# Reading a minibinder's interface with a Sphingomonas Htaa domain protein

The starting design is a 63-residue minibinder modelled against an Htaa domain-containing protein from an unclassified Sphingomonas.

Target: MSEEEGFPGLGWPIRGSFARYVGSLPDGRAALDGAIVASRLCGLVFRLADMGGFDAASGSGVLKFGGRIGFTGHFGMLRLDIAEPWLLIESGAGMLSIAGRSGAEGQDRFDLAAFRIVWSDAAHMEGQGEALALTARGAALFGGAYAEGAELDPFILRLAQ

Starting design: MSSRLTIDFRGGDEPAEIEADGKVVAIWHRDRDKIIEKLKELERAGYSESEINFVEMMVLSNL

Folding the sequences together gives this model.
Amino acid sequence: MSEEEGFPGLGWPIRGSFARYVGSLPDGRAALDGAIVASRLCGLVFRLADMGGFDAASGSGVLKFGGRIGFTGHFGMLRLDIAEPWLLIESGAGMLSIAGRSGAEGQDRFDLAAFRIVWSDAAHMEGQGEALALTARGAALFGGAYAEGAELDPFILRLAQ
Amino acid sequence: MSSRLTIDFRGGDEPAEIEADGKVVAIWHRDRDKIIEKLKELERAGYSESEINFVEMMVLSNL
Repeated sequence: MSEEEGFPGLGWPIRGSFARYVGSLPDGRAALDGAIVASRLCGLVFRLADMGGFDAASGSGVLKFGGRIGFTGHFGMLRLDIAEPWLLIESGAGMLSIAGRSGAEGQDRFDLAAFRIVWSDAAHMEGQGEALALTARGAALFGGAYAEGAELDPFILRLAQ
Repeated sequence: MSSRLTIDFRGGDEPAEIEADGKVVAIWHRDRDKIIEKLKELERAGYSESEINFVEMMVLSNL
């Protein structure tokens, strides 16, 4: 696969039903940062930014991706920004976090969804995130559309060029 | 943090305005043939495959 599809990176549609919901709003808008590549097959591909904290032998550690997609509507009452997703992976399970809103949390990260990862290779260079489940704080970002534990779409992870 | 590509859906009952680089680049209807025509217009205008795919992905999710 080539850089045209945005890999190495994280291919993730987030949740297609939410994009449809925003599209139904009179003032619904979707906005994309150029660090994301839209792919027919893989959804939104967030480019790999850093894997220095990832141990490929164990398939554990931190993977960092760049890019941002935003959704707005309801005259500004709905504002969802998925920016700079990071995967923290340990023992086949993980947490997907996003950049927090500036100045609010002190840590500048926001845990969005827990997931399980299934590797397709022994070198831990390709895999799929499954069973994504919103945290309580993550659910709040969707404007009440989804409850804590609600499922987001699976993602594809490709770390090899 | 501002986006280069923006889609103003206009609620689905009215033709949507699709903006790229701050410009309205297409107005779509709930008609697949017209959507395909608009995507070809974006291609002719020089937008990248990724940009066209983003527009298609968002528009088709609202058919």

The binder's first strand and following loop run along the target, with backbone hydrogen bonds to target Leu32, Ala30, Gly28 and Leu25. Its second helix lies across a neighbouring surface that includes target Val37, Ala38, Arg40 and Leu44.

Every structure and change in binding here is computed, not measured. Each candidate mutates the working design, the best binder so far, and is compared with it.

## Candidate 1

Does mutating leucine 5 to alanine, aspartate 8 to tyrosine and glutamate 56 to serine affect binding?

Prediction: It seems to, and binding weakens. Binder Leu5 pairs its backbone with target Leu32, while Asp8 and Glu56 form salt bridges with target Arg29 and Arg40. Neutral replacements cannot keep those bridges. The candidate has no reliable pose, and the mutations' effects cannot be separated.

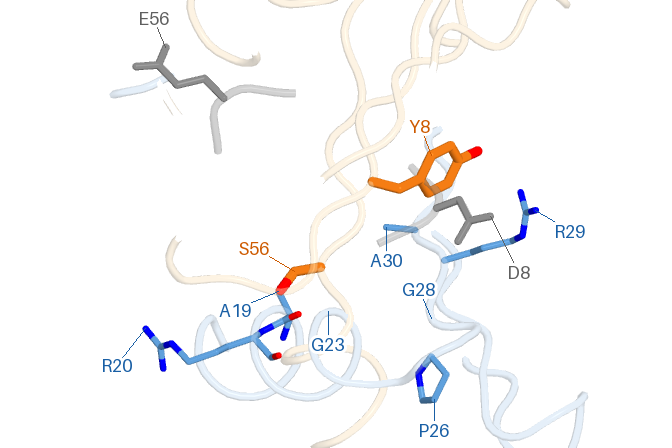
Aspartate 8 to tyrosine and glutamate 56 to serine are overlaid on the earlier pose, with old side chains gray, new ones orange and target residues, including Arg20 and Arg29, blue. Throughout, dashed lines are the polar contacts of just the one model drawn; some don't hold up in repeat predictions, and the text doesn't count them.

## Candidate 2

If I mutate glutamate 19 to alanine, glutamate 49 to aspartate and glutamate 56 to leucine, does binding go down?

Prediction: Yes, it drops, and the placement becomes uncertain. Binder Glu19 and Glu49 have no lasting target contact, so suspicion falls on losing Glu56's bridge to target Arg40, though this candidate does not isolate it.

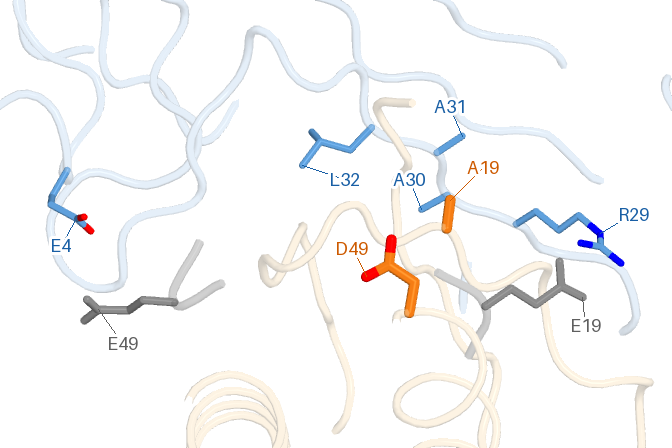
Glutamate 49 to aspartate and glutamate 19 to alanine are overlaid on the earlier pose, with target Arg29, Ala30 and Leu32.

## Candidate 3

Compared with the working design, does mutating arginine 10 to asparagine improve binding?

Prediction: No, binding is on a par. This binder loop residue only grazes target Leu25, Pro26 and Gly28, and asparagine brushes just Pro26, so the side chain probably contributes little. Binder Ser3 gains a backbone hydrogen bond with target Gly34, but the working design stays.

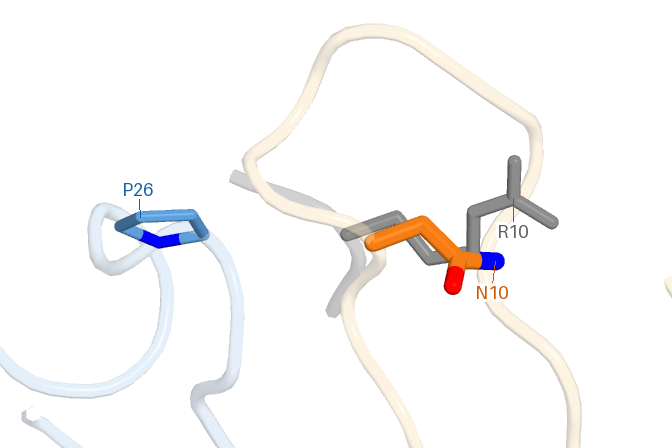
Arginine 10 to asparagine is shown with target Pro26.

## Candidate 4

Is binding affected by mutating glycine 11 to histidine, serine 50 to glutamine and glutamate 56 to aspartate?

Prediction: It appears so, with weaker binding and no dependable pose. Binder Gly11 hydrogen-bonds to target Leu25 through the backbone, and Ser50 sits against target Val37 while bonding to Ala38's backbone. Larger residues could crowd either spot, and the shorter aspartate may miss target Arg40.

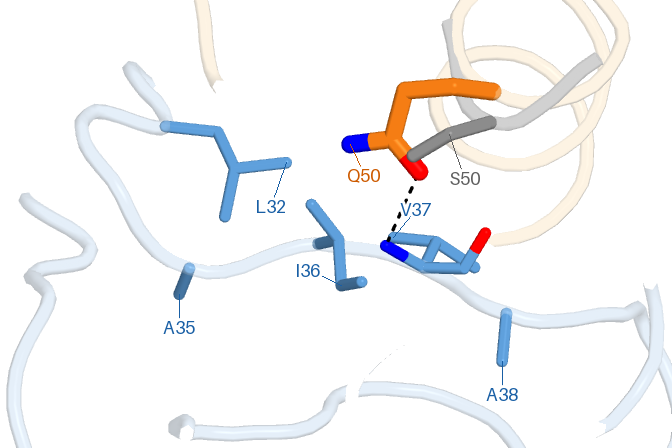
Serine 50 to glutamine is shown with target Ile36, Val37 and Ala38.

## Candidate 5

If I mutate phenylalanine 54 to methionine, does binding fall?

Prediction: Yes, it falls. Binder Phe54, on the second helix, rests against target Ala30 and Leu32. Methionine is also hydrophobic, yet yields no convincing pose, suggesting that a flexible chain cannot replace the flat, rigid ring.

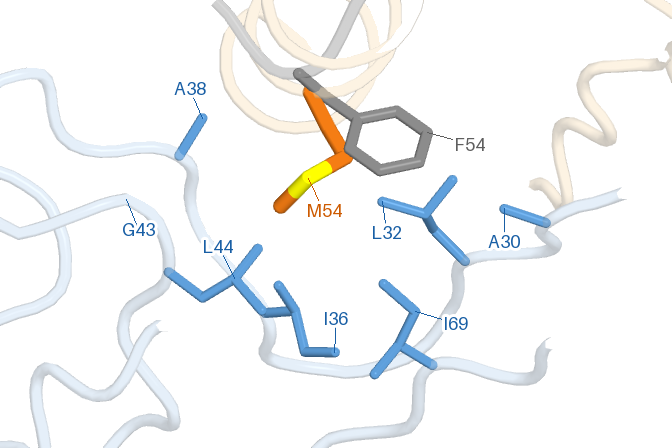
Phenylalanine 54 to methionine is shown with target Ala30, Leu32 and Ile69.

## Candidate 6

Does mutating serine 3 to methionine, phenylalanine 9 to threonine and asparagine 62 to aspartate improve on the working design?

Prediction: No, binding is about the same. Binder Thr9 gives up the ring's packing on target Gly28, Arg29 and Ala30, but hydrogen-bonds to the backbone of Gly23, Leu25 and Gly28. Binder Met3 pairs backbones with target Gly34, while Asp62 loses its packing on target Gly23. Gains and losses may cancel, and none of these mutations is kept.

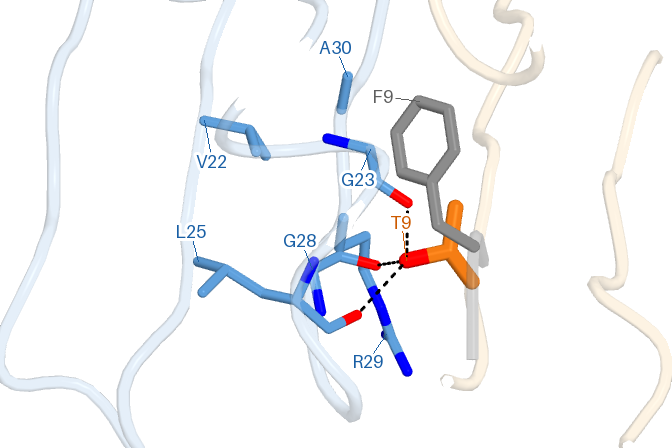
Phenylalanine 9 to threonine is shown with target Gly23, Leu25 and Gly28.

## Candidate 7

Does mutating arginine 4 to methionine, isoleucine 7 to glutamate and methionine 57 to leucine affect binding?

Prediction: It seems to, as binding weakens and the pose is left in doubt. Binder Arg4 hardly meets the target, but Ile7 pairs with target Ala30 and Met57 lies against target Gly43 and Leu44. A charge in the pairing strand or a shorter, branched residue at 57 could be responsible.

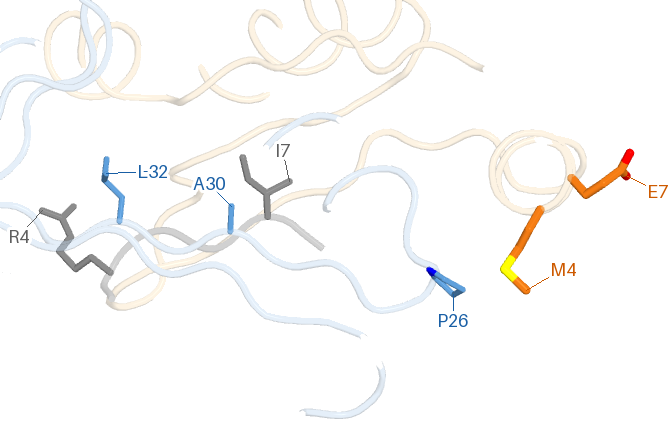
Arginine 4 to methionine and isoleucine 7 to glutamate are overlaid on the earlier pose, with target Pro26, Ala30 and Leu32.

## Candidate 8

If I mutate aspartate 8 to isoleucine, asparagine 53 to valine and asparagine 62 to glutamine, does binding go down?

Prediction: No, it goes up. Binder Ile8 still leans on target Arg29, without the salt bridge. Val53 trades hydrogen bonds with target Ala38 and Arg40 for packing across Ala38, Ser39 and Arg40. The longer Gln62 reaches the backbone of target Arg20 and Ser24.

Elsewhere, binder Glu49 gains a salt bridge with target Arg40 and Met58 meets target Ala30, while Phe9 loses its packing on target Arg29 and Ala30. No single mutation can be credited, and all three enter the working design.

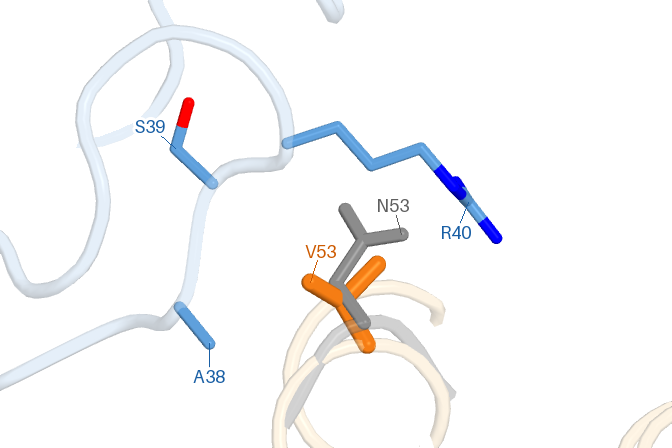
Asparagine 53 to valine is shown with target Ala38, Ser39 and Arg40.

## Candidate 9

Against the working design, does mutating methionine 57 to arginine improve binding?

Prediction: No, binding declines sharply, with no trustworthy pose. Binder Met57 covers target Gly43 and Leu44. Arginine probably puts a charge on a nonpolar patch that cannot compensate for its lost contact with water.

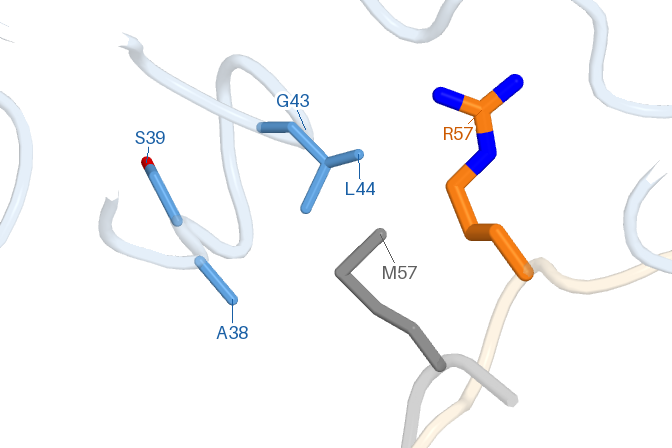
Methionine 57 to arginine is overlaid on the earlier pose, with target Gly43 and Leu44.

## Candidate 10

Does mutating isoleucine 7 to tyrosine affect binding?

Prediction: It seems to, and binding weakens greatly. Binder Ile7 pairs its backbone with target Ala30. Tyrosine has the same backbone groups, so the failure to settle into a pose suggests its bulky ring keeps the strands apart.

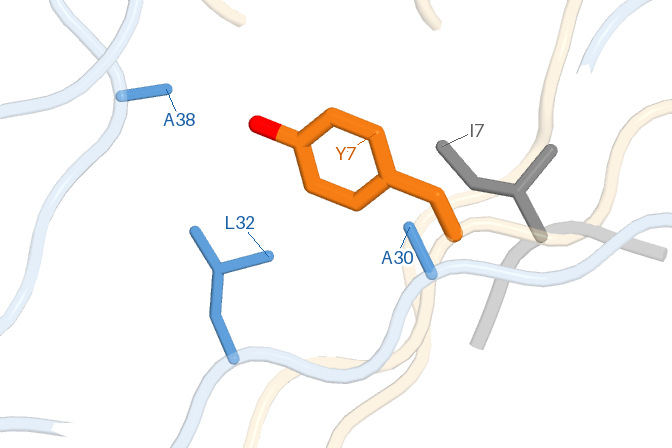
Isoleucine 7 to tyrosine is shown with target Ala30, Leu32 and Ala38.

## Candidate 11

If I mutate glutamate 56 to methionine, does binding go down?

Prediction: Yes, it drops steeply, and no reliable placement emerges. Methionine has similar reach but no charge, so it cannot keep this helix residue's salt bridge with target Arg40. Changed alone, the position proves important in the model.

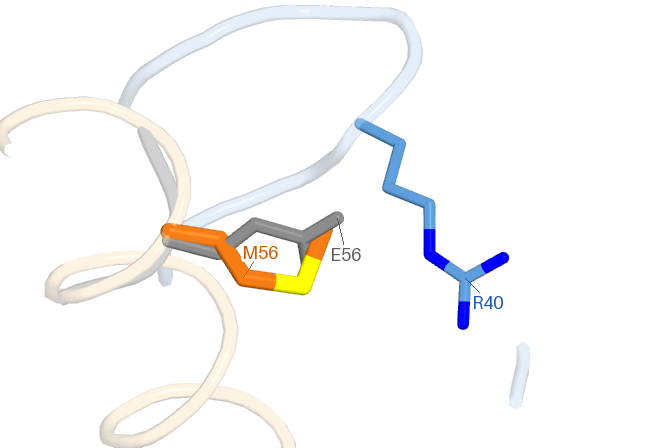
Glutamate 56 to methionine is shown with target Arg40.

## Candidate 12

Compared with the working design, does mutating phenylalanine 54 to isoleucine improve binding?

Prediction: No, binding is far weaker and the pose uncertain. Binder Phe54 now touches target Ile69 as well as Ala30 and Leu32. Isoleucine probably cannot span this hydrophobic patch, and branching next to the backbone suits a helix less well.

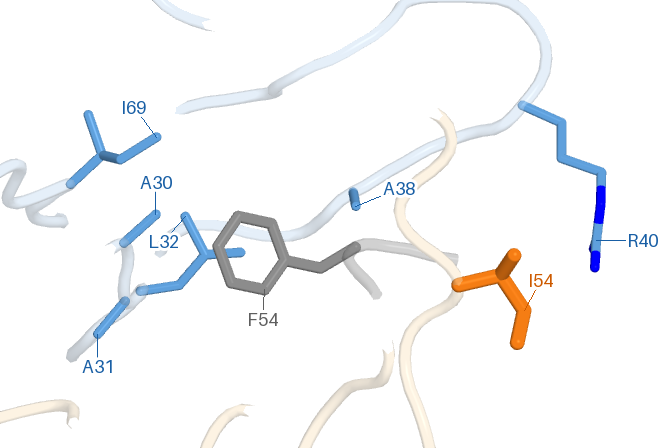
Phenylalanine 54 to isoleucine is overlaid on the earlier pose, with target Ala30, Leu32 and Ile69.

## Candidate 13

Is binding affected by mutating glutamate 56 to aspartate?

Prediction: It appears so, with a large loss and no dependable pose. Aspartate keeps the negative charge but is one carbon shorter. Together with the methionine result, this suggests the bridge to target Arg40 needs both charge and reach.

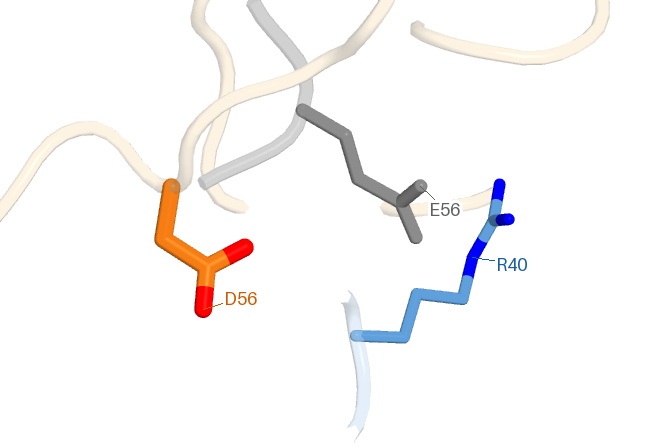
Glutamate 56 to aspartate is shown with target Arg40.

## Candidate 14

If I mutate leucine 5 to isoleucine, does binding fall?

Prediction: No, it rises. In the working design, binder Leu5 only skims target Ala30, Ala31 and Leu32. Isoleucine packs against Leu32 and restores the backbone hydrogen bond with it, perhaps because beta-branched residues favor strands. Binder Gly11 also gains a backbone bond with target Pro26, while Met57 loses contact with target Gly43. The working design takes on Ile5.

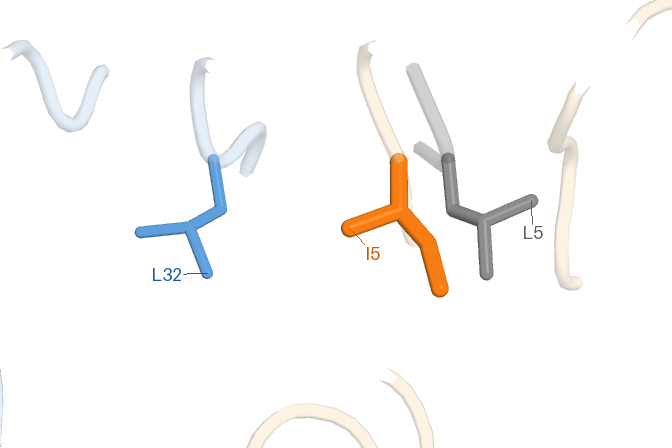
Leucine 5 to isoleucine is shown with target Leu32.

## Candidate 15

Against the working design, does mutating isoleucine 7 to valine improve binding?

Prediction: Yes, binding improves. Valine keeps the backbone hydrogen bond with target Ala30 but loses isoleucine's packing against it, so the contacts do not explain the gain. A smaller beta-branched residue may let the strands sit more comfortably, consistent with tyrosine's poor showing. Val7 is carried forward.

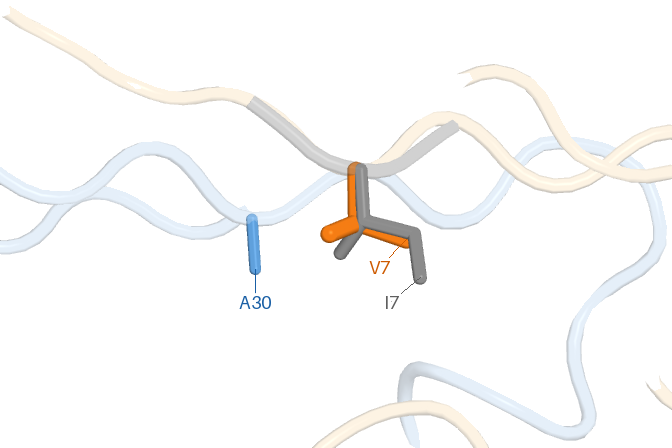
Isoleucine 7 to valine is shown with target Ala30.

## Candidate 16

Does mutating phenylalanine 54 to tyrosine affect binding?

Prediction: It seems to, and binding weakens dramatically, leaving no credible pose. The added hydroxyl may lack room or a hydrogen-bond partner among target Ala30, Leu32 and Ile69. With methionine and isoleucine also faring poorly, the site appears to need both the ring's shape and its nonpolar character.

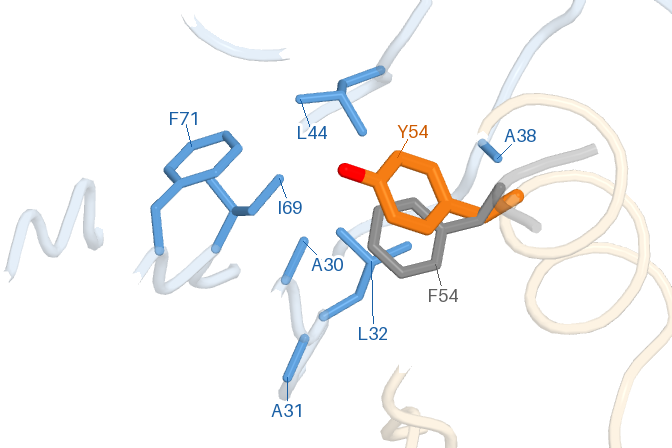
Phenylalanine 54 to tyrosine is shown with target Ala30, Leu32, Ile69 and Phe71.

## Candidate 17

If I mutate valine 53 to asparagine, leucine 60 to phenylalanine and serine 61 to leucine, does binding go down?

Prediction: No, it holds steady. Binder Asn53 hydrogen-bonds to the backbone of target Val37 and Ala38 but no longer packs against Arg40. Leu61 rests on target Ala19 and Arg20, losing the hydrogen bond to Arg20, and position 60 has no lasting target contact either way. Among other shifts, binder Glu49 loses its bridge to target Arg40. The trades may balance, and the working design is unchanged.

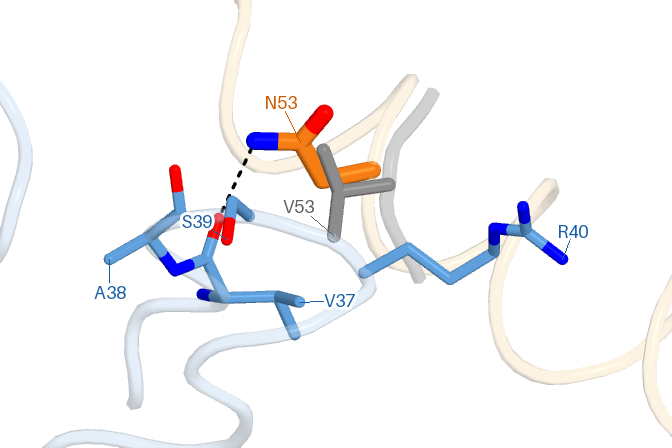
Valine 53 to asparagine is shown with target Val37, Ala38, Ser39 and Arg40.

## Candidate 18

Compared with the present working design, does mutating methionine 57 to arginine improve binding?

Prediction: No, binding declines sharply again, without a settled pose. Binder Met57 now packs only against target Leu44, but that nonpolar contact still seems unable to accommodate a charge.

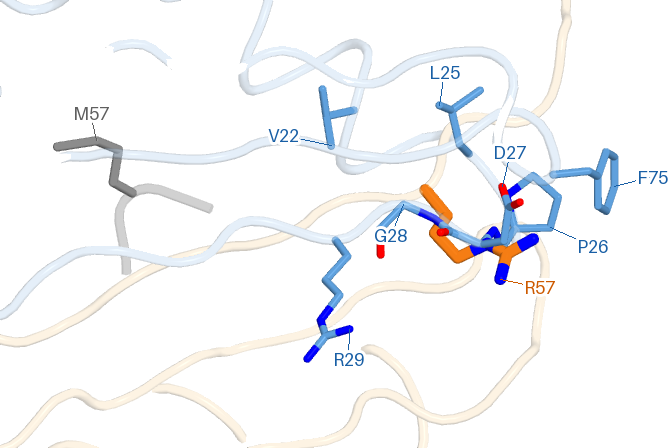
Methionine 57 to arginine is overlaid on the earlier pose, with target residues including Val22, Leu25 and Phe75.

## What the target wants

The best design is candidate 15, carrying Ile5, Val7, Ile8, Val53 and Gln62. It is predicted to bind far better than the start, with a confidently modelled interface.

Final design: MSSRITVIFRGGDEPAEIEADGKVVAIWHRDRDKIIEKLKELERAGYSESEIVFVEMMVLSQL

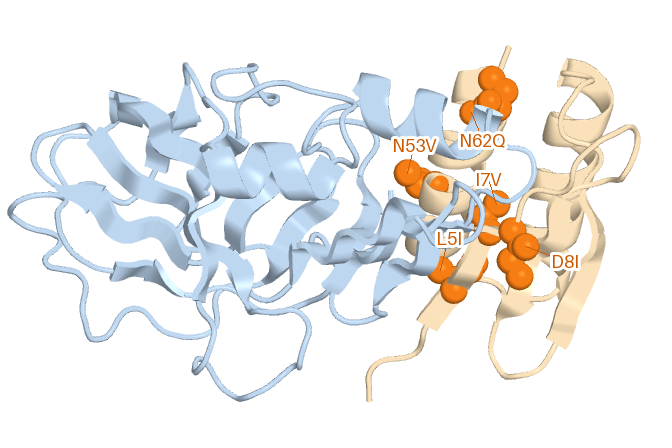
The whole final complex shows the target in pale blue and the binder in pale orange, with side chains that differ from the start as orange spheres.

The predictions favor a binder strand paired with the target's backbone at Leu32, Ala30 and Gly28. Beta-branched residues suit it, with isoleucine at binder position 5 and the smaller valine at 7, where tyrosine should be avoided.

On the helix, they favor Phe54 against target Ala30, Leu32 and Ile69, Glu56 reaching target Arg40, and Met57 against target Leu44. Methionine, isoleucine or tyrosine at 54, a shortened or uncharged residue at 56, and arginine at 57 are all predicted to weaken binding.

Binder Ile8, Val53 and Gln62 are favored as a group, adding nonpolar packing and hydrogen bonds to the target's backbone. Position 10 tolerates asparagine, and positions 3, 9, 53 and 60 to 62 accept alternatives in the combinations tried, so these appear to leave the most freedom.